User: What is the target?

Model: It is a phosphotyrosine protein phosphatase I domain-containing protein from Agaricomycotina, a group of fungi, and the sequence may cover just one domain. The site is mostly loops, with exposed tyrosines among charged residues.

User: The target sequence is MASTSDAPQLKVLIVCLGNICRSPMGEAVLQDIAKKRGLDIVVDSCGTAGYHVGDEPDERTIAVCQKHGVPISSHARKVAKSDFTQFTHILASDENNFKNLISIKPENATAEVRLWGSYLDGKSIPDPYYGRTNAFENVFQQCVRLSNAFLDDVTAKANL

The starting minibinder is QSIMAVLEKILTDDELKKARMAYDFARFGRKVGRKAAAGEPDEEAERELQDLYDQLMRALFGN

How do they meet?

Model: Binder helix 1 reaches the target's E59, R132 and T133. Helix 2 runs past Y129 and Y130 toward D55 and Y51, and helix 3 meets A49 to Y51 and K78. All the structures and effects on binding here come from computation, with no experimental measurement behind them.

User: What does D to L at binder position 13 do? This helix 2 aspartate forms a salt bridge with the target's R132.

Model: The design ties with the start in silico and is not kept. L13 rests against the target's G131 instead, so the salt bridge appears replaceable.

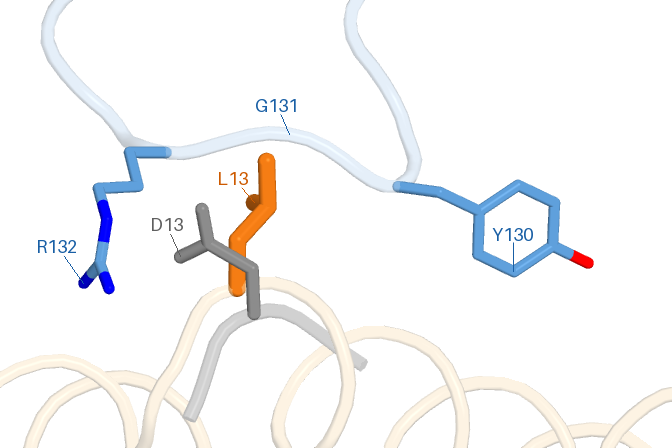
D to L at position 13 near target Y130, G131 and R132, with the old side chain gray, the new one orange and the target blue. The close-ups each come from a single predicted structure, whose polar contacts are dashed; the discussion ignores those that don't recur across predictions.

User: What about D to G at position 13 with K to E at position 17? Besides the D13 salt bridge, this involves K17, which lies against the target's Y130.

Model: The pair underperforms the start in silico, and no reliable binding arrangement emerges. Glycine may loosen helix 2, or the charge reversal may be unfavorable, but the two cannot be separated.

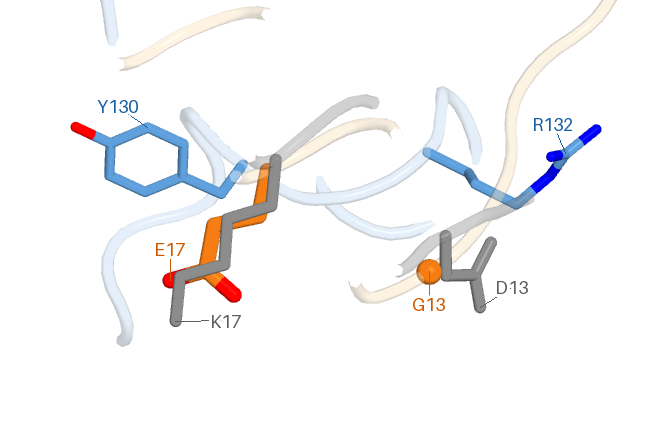
K to E at position 17 and D to G at position 13, with target Y130 and R132.

User: Take E to Q at positions 8 and 48. In helix 1, E8 touches and hydrogen bonds to the target's R132 and T133. In helix 3, E48 lies against target A49 and Y51, hydrogen bonds to the G50 backbone and pairs with K78.

Model: In silico, this design underperforms the start, and its placement is uncertain. Glutamine keeps roughly the shape of glutamate without the charge, which suggests that at least one site needs a carboxylate.

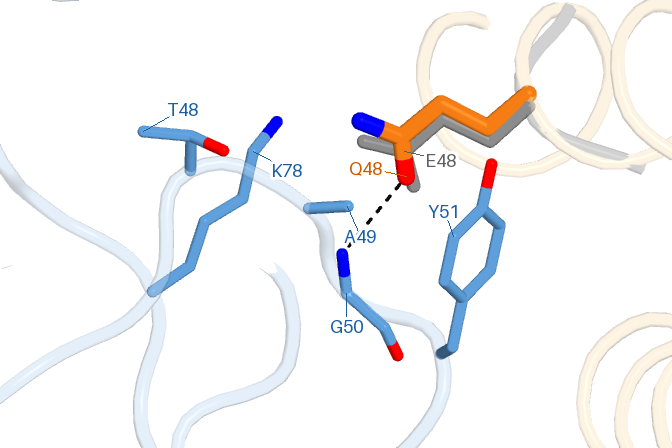
E to Q at position 48, with target A49, G50, Y51 and K78.

User: And D to Y at position 13, K to Y at position 17 and R to Y at position 20? D13 pairs with target R132, K17 and R20 touch Y130, and R20 sits near the target's likewise positive R60.

Model: It underperforms the start by a wide margin in silico, with no dependable model of the complex. Three bulky rings on one helix face may crowd the target's loop.

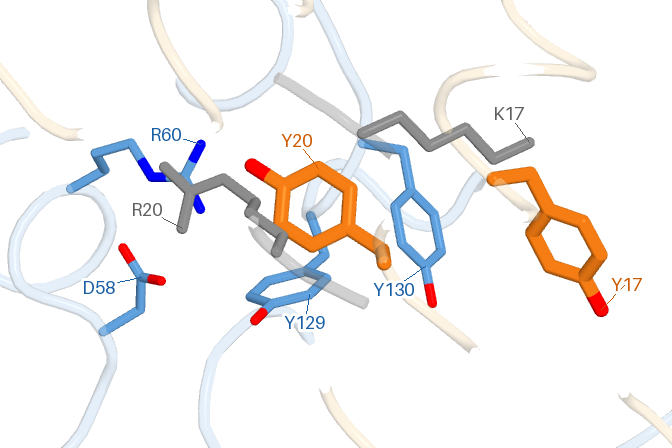
R to Y at position 20 and K to Y at position 17, with target R60, Y129 and Y130.

User: How does E to K at position 44 fare? This helix 3 glutamate makes a salt bridge with the target's K78.

Model: The swap underperforms the start in silico and leaves the binder's placement in doubt. It probably turns an attraction to K78 into repulsion.

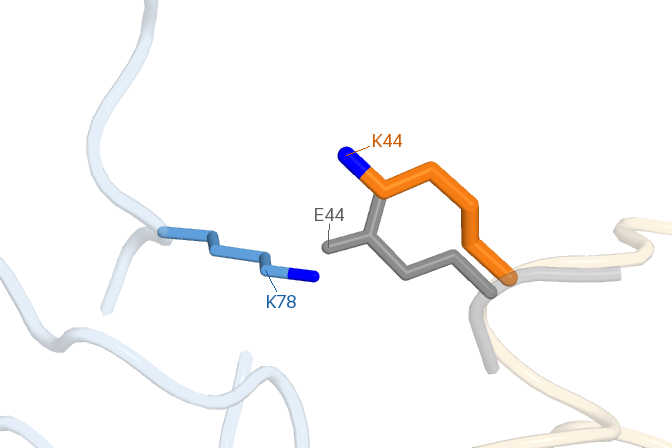
E to K at position 44, with target K78.

User: What about M to F at position 4, in helix 1, where the methionine has no lasting contact with the target?

Model: This design outperforms the start in silico and becomes the best design so far. F4 makes no lasting contact either, so contacts do not explain the gain. The ring might steady the binder's own fold.

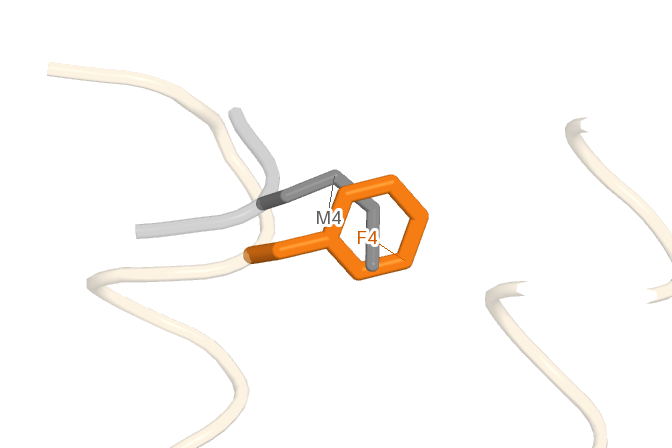
M to F at position 4, with no target residue close enough to show.

User: With F4 in place, consider A to V at position 5, E to R at position 8 and E to I at position 48. A5 grazes the target's E59, E8 holds R132 and T133, and E48 holds A49 to Y51 and K78.

Model: In silico it heavily underperforms the best design so far, and no trustworthy arrangement is found. R8 would put a positive charge beside R132, and I48 cannot form a salt bridge. Either could contribute.

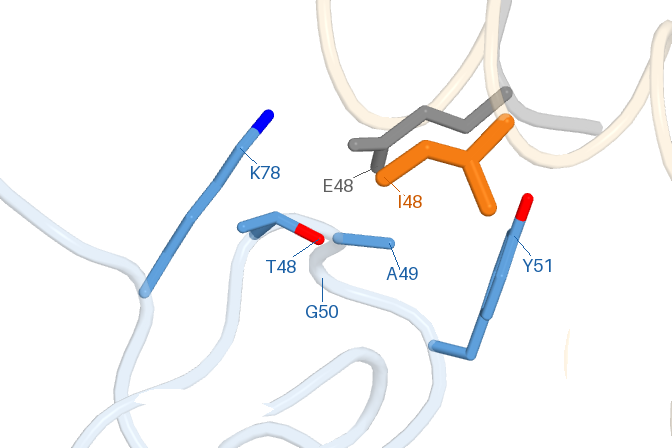
E to I at position 48, overlaid on the earlier design's pose, with target A49, G50, Y51 and K78.

User: What happens with L to M at position 11, R to Y at position 20 and D to Y at position 24? The backbone of loop residue L11 hydrogen bonds to target R132, and R20 touches Y130 near R60. D24, in helix 2, rests on Y129 and hydrogen bonds to it and Y130.

Model: The design underperforms sharply in silico against the best so far, and its contacts cannot be read with confidence. A small hydrogen bond acceptor may fit beside the target's tyrosines more easily than added rings do, though no swap is isolated.

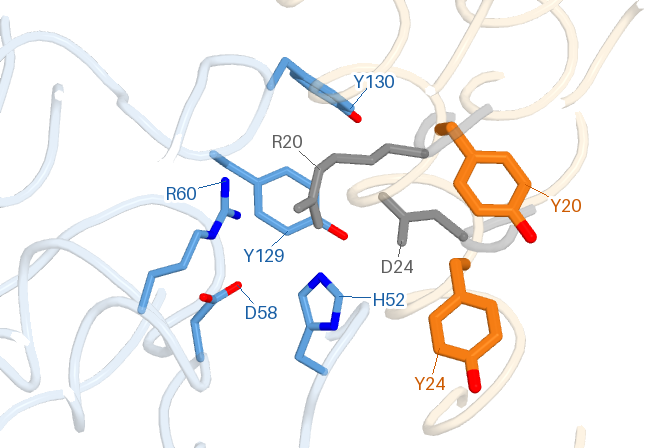
R to Y at position 20 and D to Y at position 24, overlaid on the earlier design's pose, with target R60, Y129 and Y130.

User: Consider F to Y at position 28, K to Y at position 31 and E to D at position 44. In helix 2, F28 lies against target G50 and Y51, and K31 hydrogen bonds to the V53 backbone. E44 pairs with K78.

Model: Together they outperform the best design so far in silico, and all three carry forward. Y28 keeps the ring contacts and D44 keeps the salt bridge, while Y31 has no persistent target contact. Binder E48 gains a backbone hydrogen bond to Y51, and D24 loses its bond to Y130. The binder may sit more snugly around Y51, but no single swap can take the credit.

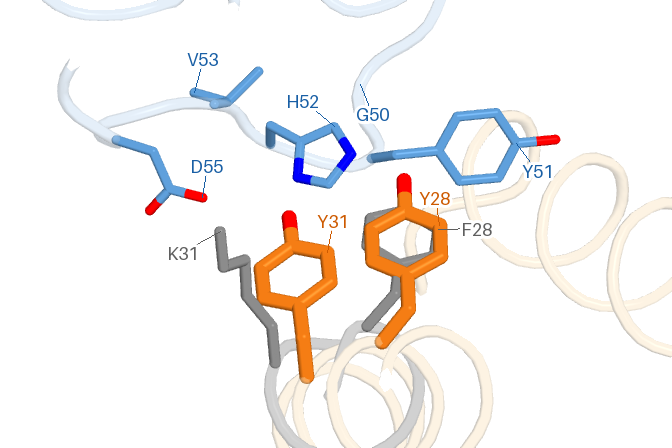
F to Y at position 28 and K to Y at position 31, with target G50, Y51, V53 and D55.

User: What about Y to L at position 28, whose ring rests on the target's G50 and Y51?

Model: On its own, this swap greatly underperforms the best design so far in silico, and the complex is no longer modelled reliably. Phenylalanine and tyrosine both fit here, so being hydrophobic seems insufficient. A flat ring probably covers the exposed glycine backbone and neighboring tyrosine better than branched leucine.

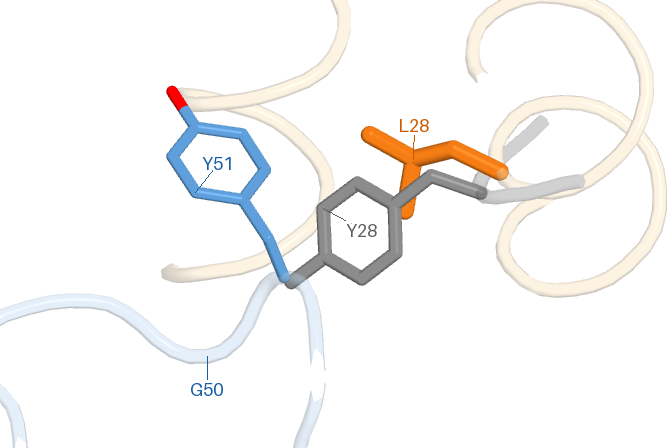
Y to L at position 28, overlaid on the earlier design's pose, with target G50 and Y51.

User: And E to D at position 8 with M to A at position 21? E8 hydrogen bonds to target R132 and T133, and M21, in helix 2, leans on Y130.

Model: Compared with the best design so far, it underperforms by a large margin in silico. D8 only brushes T133, and A21 scarcely reaches Y130. The backbone hydrogen bonds from binder L11 to R132 and from E48 to Y51 also vanish. Both new side chains seem too short, and keeping the charge at position 8 does not preserve its contacts.

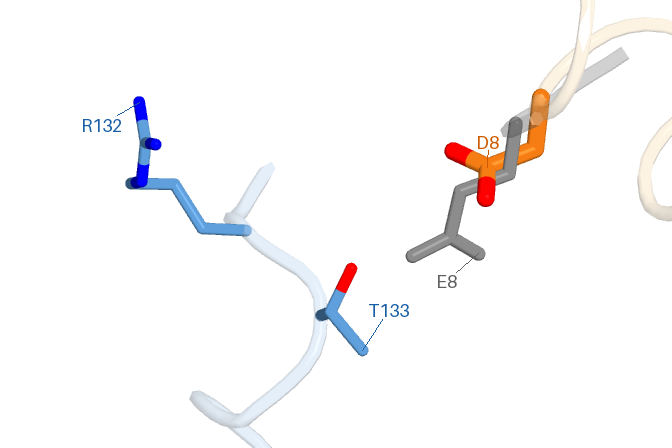
E to D at position 8, with target R132 and T133.

User: What does D to N at position 54 do? This helix 3 residue has no regular contact with the target.

Model: It matches the best design so far in silico and is not adopted. N54 also stays off the interface, which likely explains why the charge matters little.

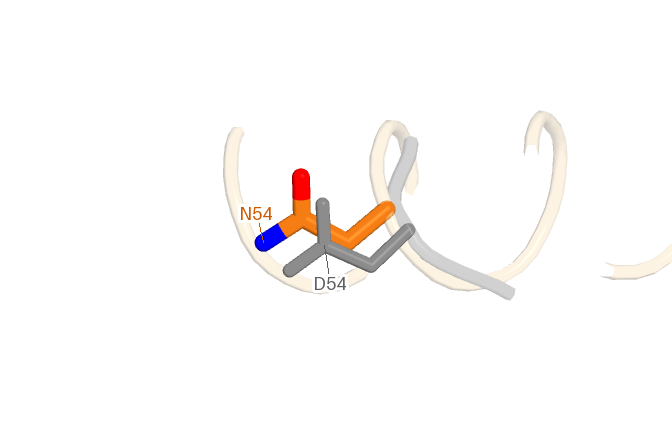
D to N at position 54, with no target residue close enough to show.

User: Take E to Q at position 8 with R to Q at position 20. E8 holds the target's R132 and T133, while R20 touches Y130 close to R60.

Model: This pair strongly underperforms the best design so far in silico. Q20 still touches Y130 and removes the like-charge pairing with R60. Q8, however, has no sustained target contact, and binder L11 loses its bond to R132. That points toward position 8, although the swap at 20 may contribute.

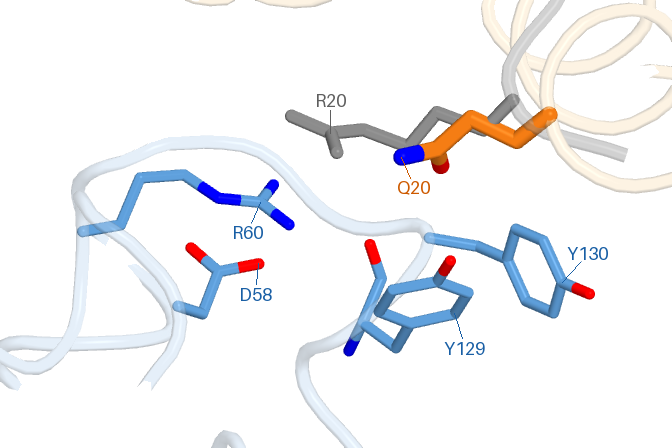
R to Q at position 20, with target R60, Y129 and Y130.

User: What about E to D at position 8, E to F at position 48 and D to T at position 51? E8 binds target R132 and T133, E48 engages A49 to Y51 and K78, and the binder's D51 skims the target's Y51.

Model: In silico the design underperforms the best so far severely, with no credible placement. Shortening E8 while removing the carboxylate of E48 plausibly disturbs both ends of the interface.

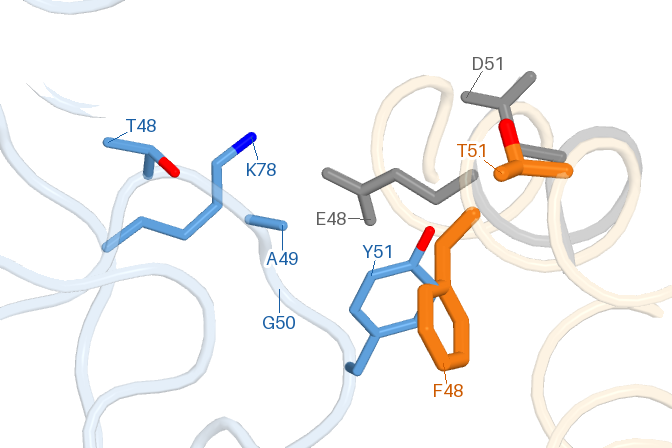
E to F at position 48 and D to T at position 51, overlaid on the earlier design's pose, with target G50, Y51 and K78.

User: How about K to F at position 17, where the lysine lies along the target's Y130?

Model: It is level with the best design so far in silico, so K17 stays. F17 also lies against Y130, and binder D24 regains its hydrogen bond to that tyrosine. The position seems to offer nonpolar contact, which a ring or lysine's carbon chain can supply.

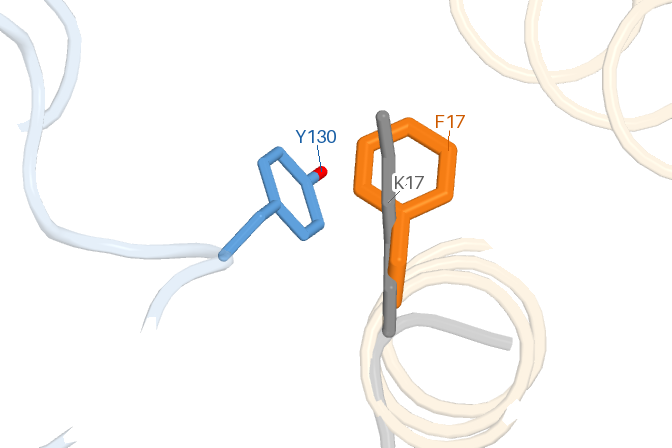
K to F at position 17, with target Y130.

User: And T to N at position 12 with K to Q at position 18? Loop residue T12 lightly touches target R132, and K18, in helix 2, has no stable target contact.

Model: The pair outperforms the best design so far in silico, and both swaps are kept. N12 still only grazes R132 and Q18 stays clear, but binder L16 now rests against R132. A small shift around the start of helix 2 may help, though which swap matters is unknown.

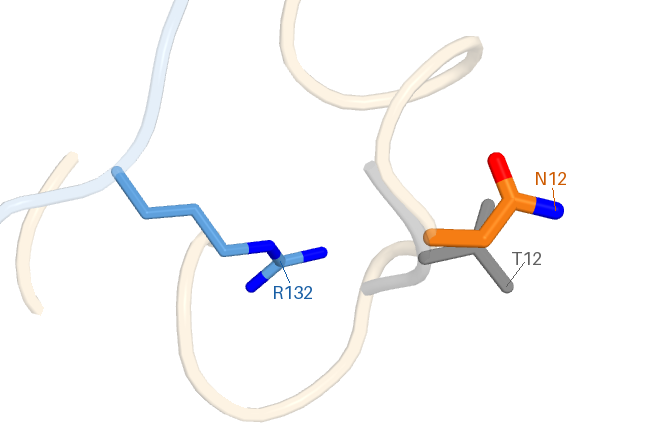
T to N at position 12, with target R132.

User: Consider E to L at position 8, D to S at position 24 and E to S at position 48. E8 hydrogen bonds to target R132 and T133, D24 bonds to Y129, and E48 engages A49 to Y51 and K78.

Model: This design substantially underperforms the best so far in silico, and its binding arrangement is unresolved. Leucine cannot make side-chain hydrogen bonds, and the short, neutral serines probably cannot replace the carboxylates.

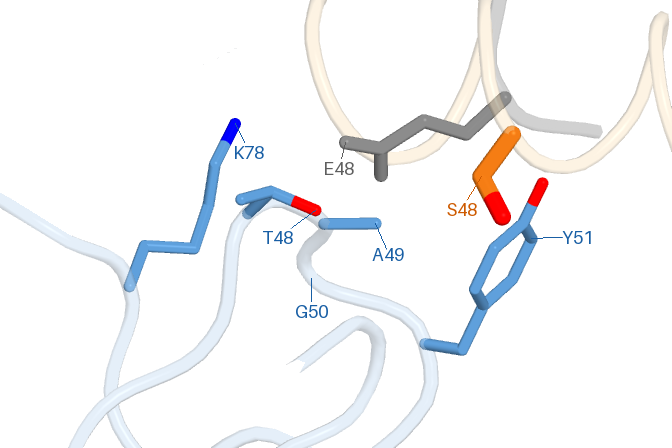
E to S at position 48, overlaid on the earlier design's pose, with target A49, G50, Y51 and K78.

User: Which design comes out best overall?

Model: The one carrying F4, N12, Q18, Y28, Y31 and D44. It far outperforms the start in silico, with a confidently predicted interface.

Its sequence is QSIFAVLEKILNDDELKQARMAYDFARYGRYVGRKAAAGEPDEDAERELQDLYDQLMRALFGN

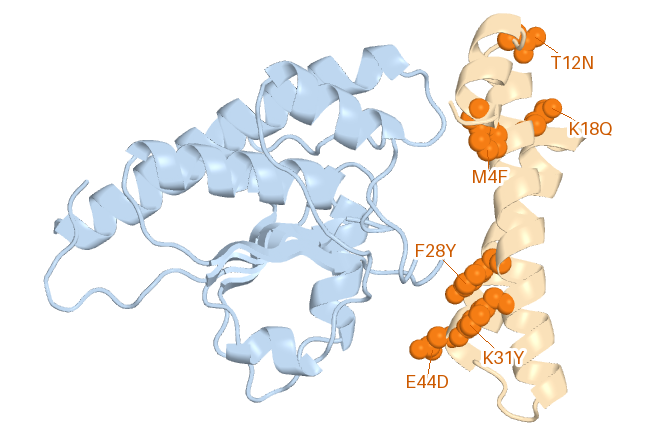
The whole final complex, with the target pale blue, the binder pale orange and side chains that differ from the start as orange spheres.

User: So what does this target want from a binder?

Model: The predictions favor an aromatic ring at binder position 28 against target G50 and Y51, and an acidic residue at 44 facing K78. Single swaps support both. They also favor glutamate at 8, reaching R132 and T133, and at 48, linking the G50 loop to K78. That evidence is less direct, because 8 never changes alone and 48 only changes along with 8.

Along the target's Y129 and Y130, the best design keeps long side chains at binder positions 17, 20 and 21 and a small acceptor at 24. Position 13 tolerates leucine, 17 phenylalanine and 54 asparagine, and gains can come from residues with little or no target contact.

The predictions argue against leucine at 28, a positive charge at 44, shortening or neutralizing the glutamates at 8 and 48, and adding several bulky rings beside Y129 and Y130.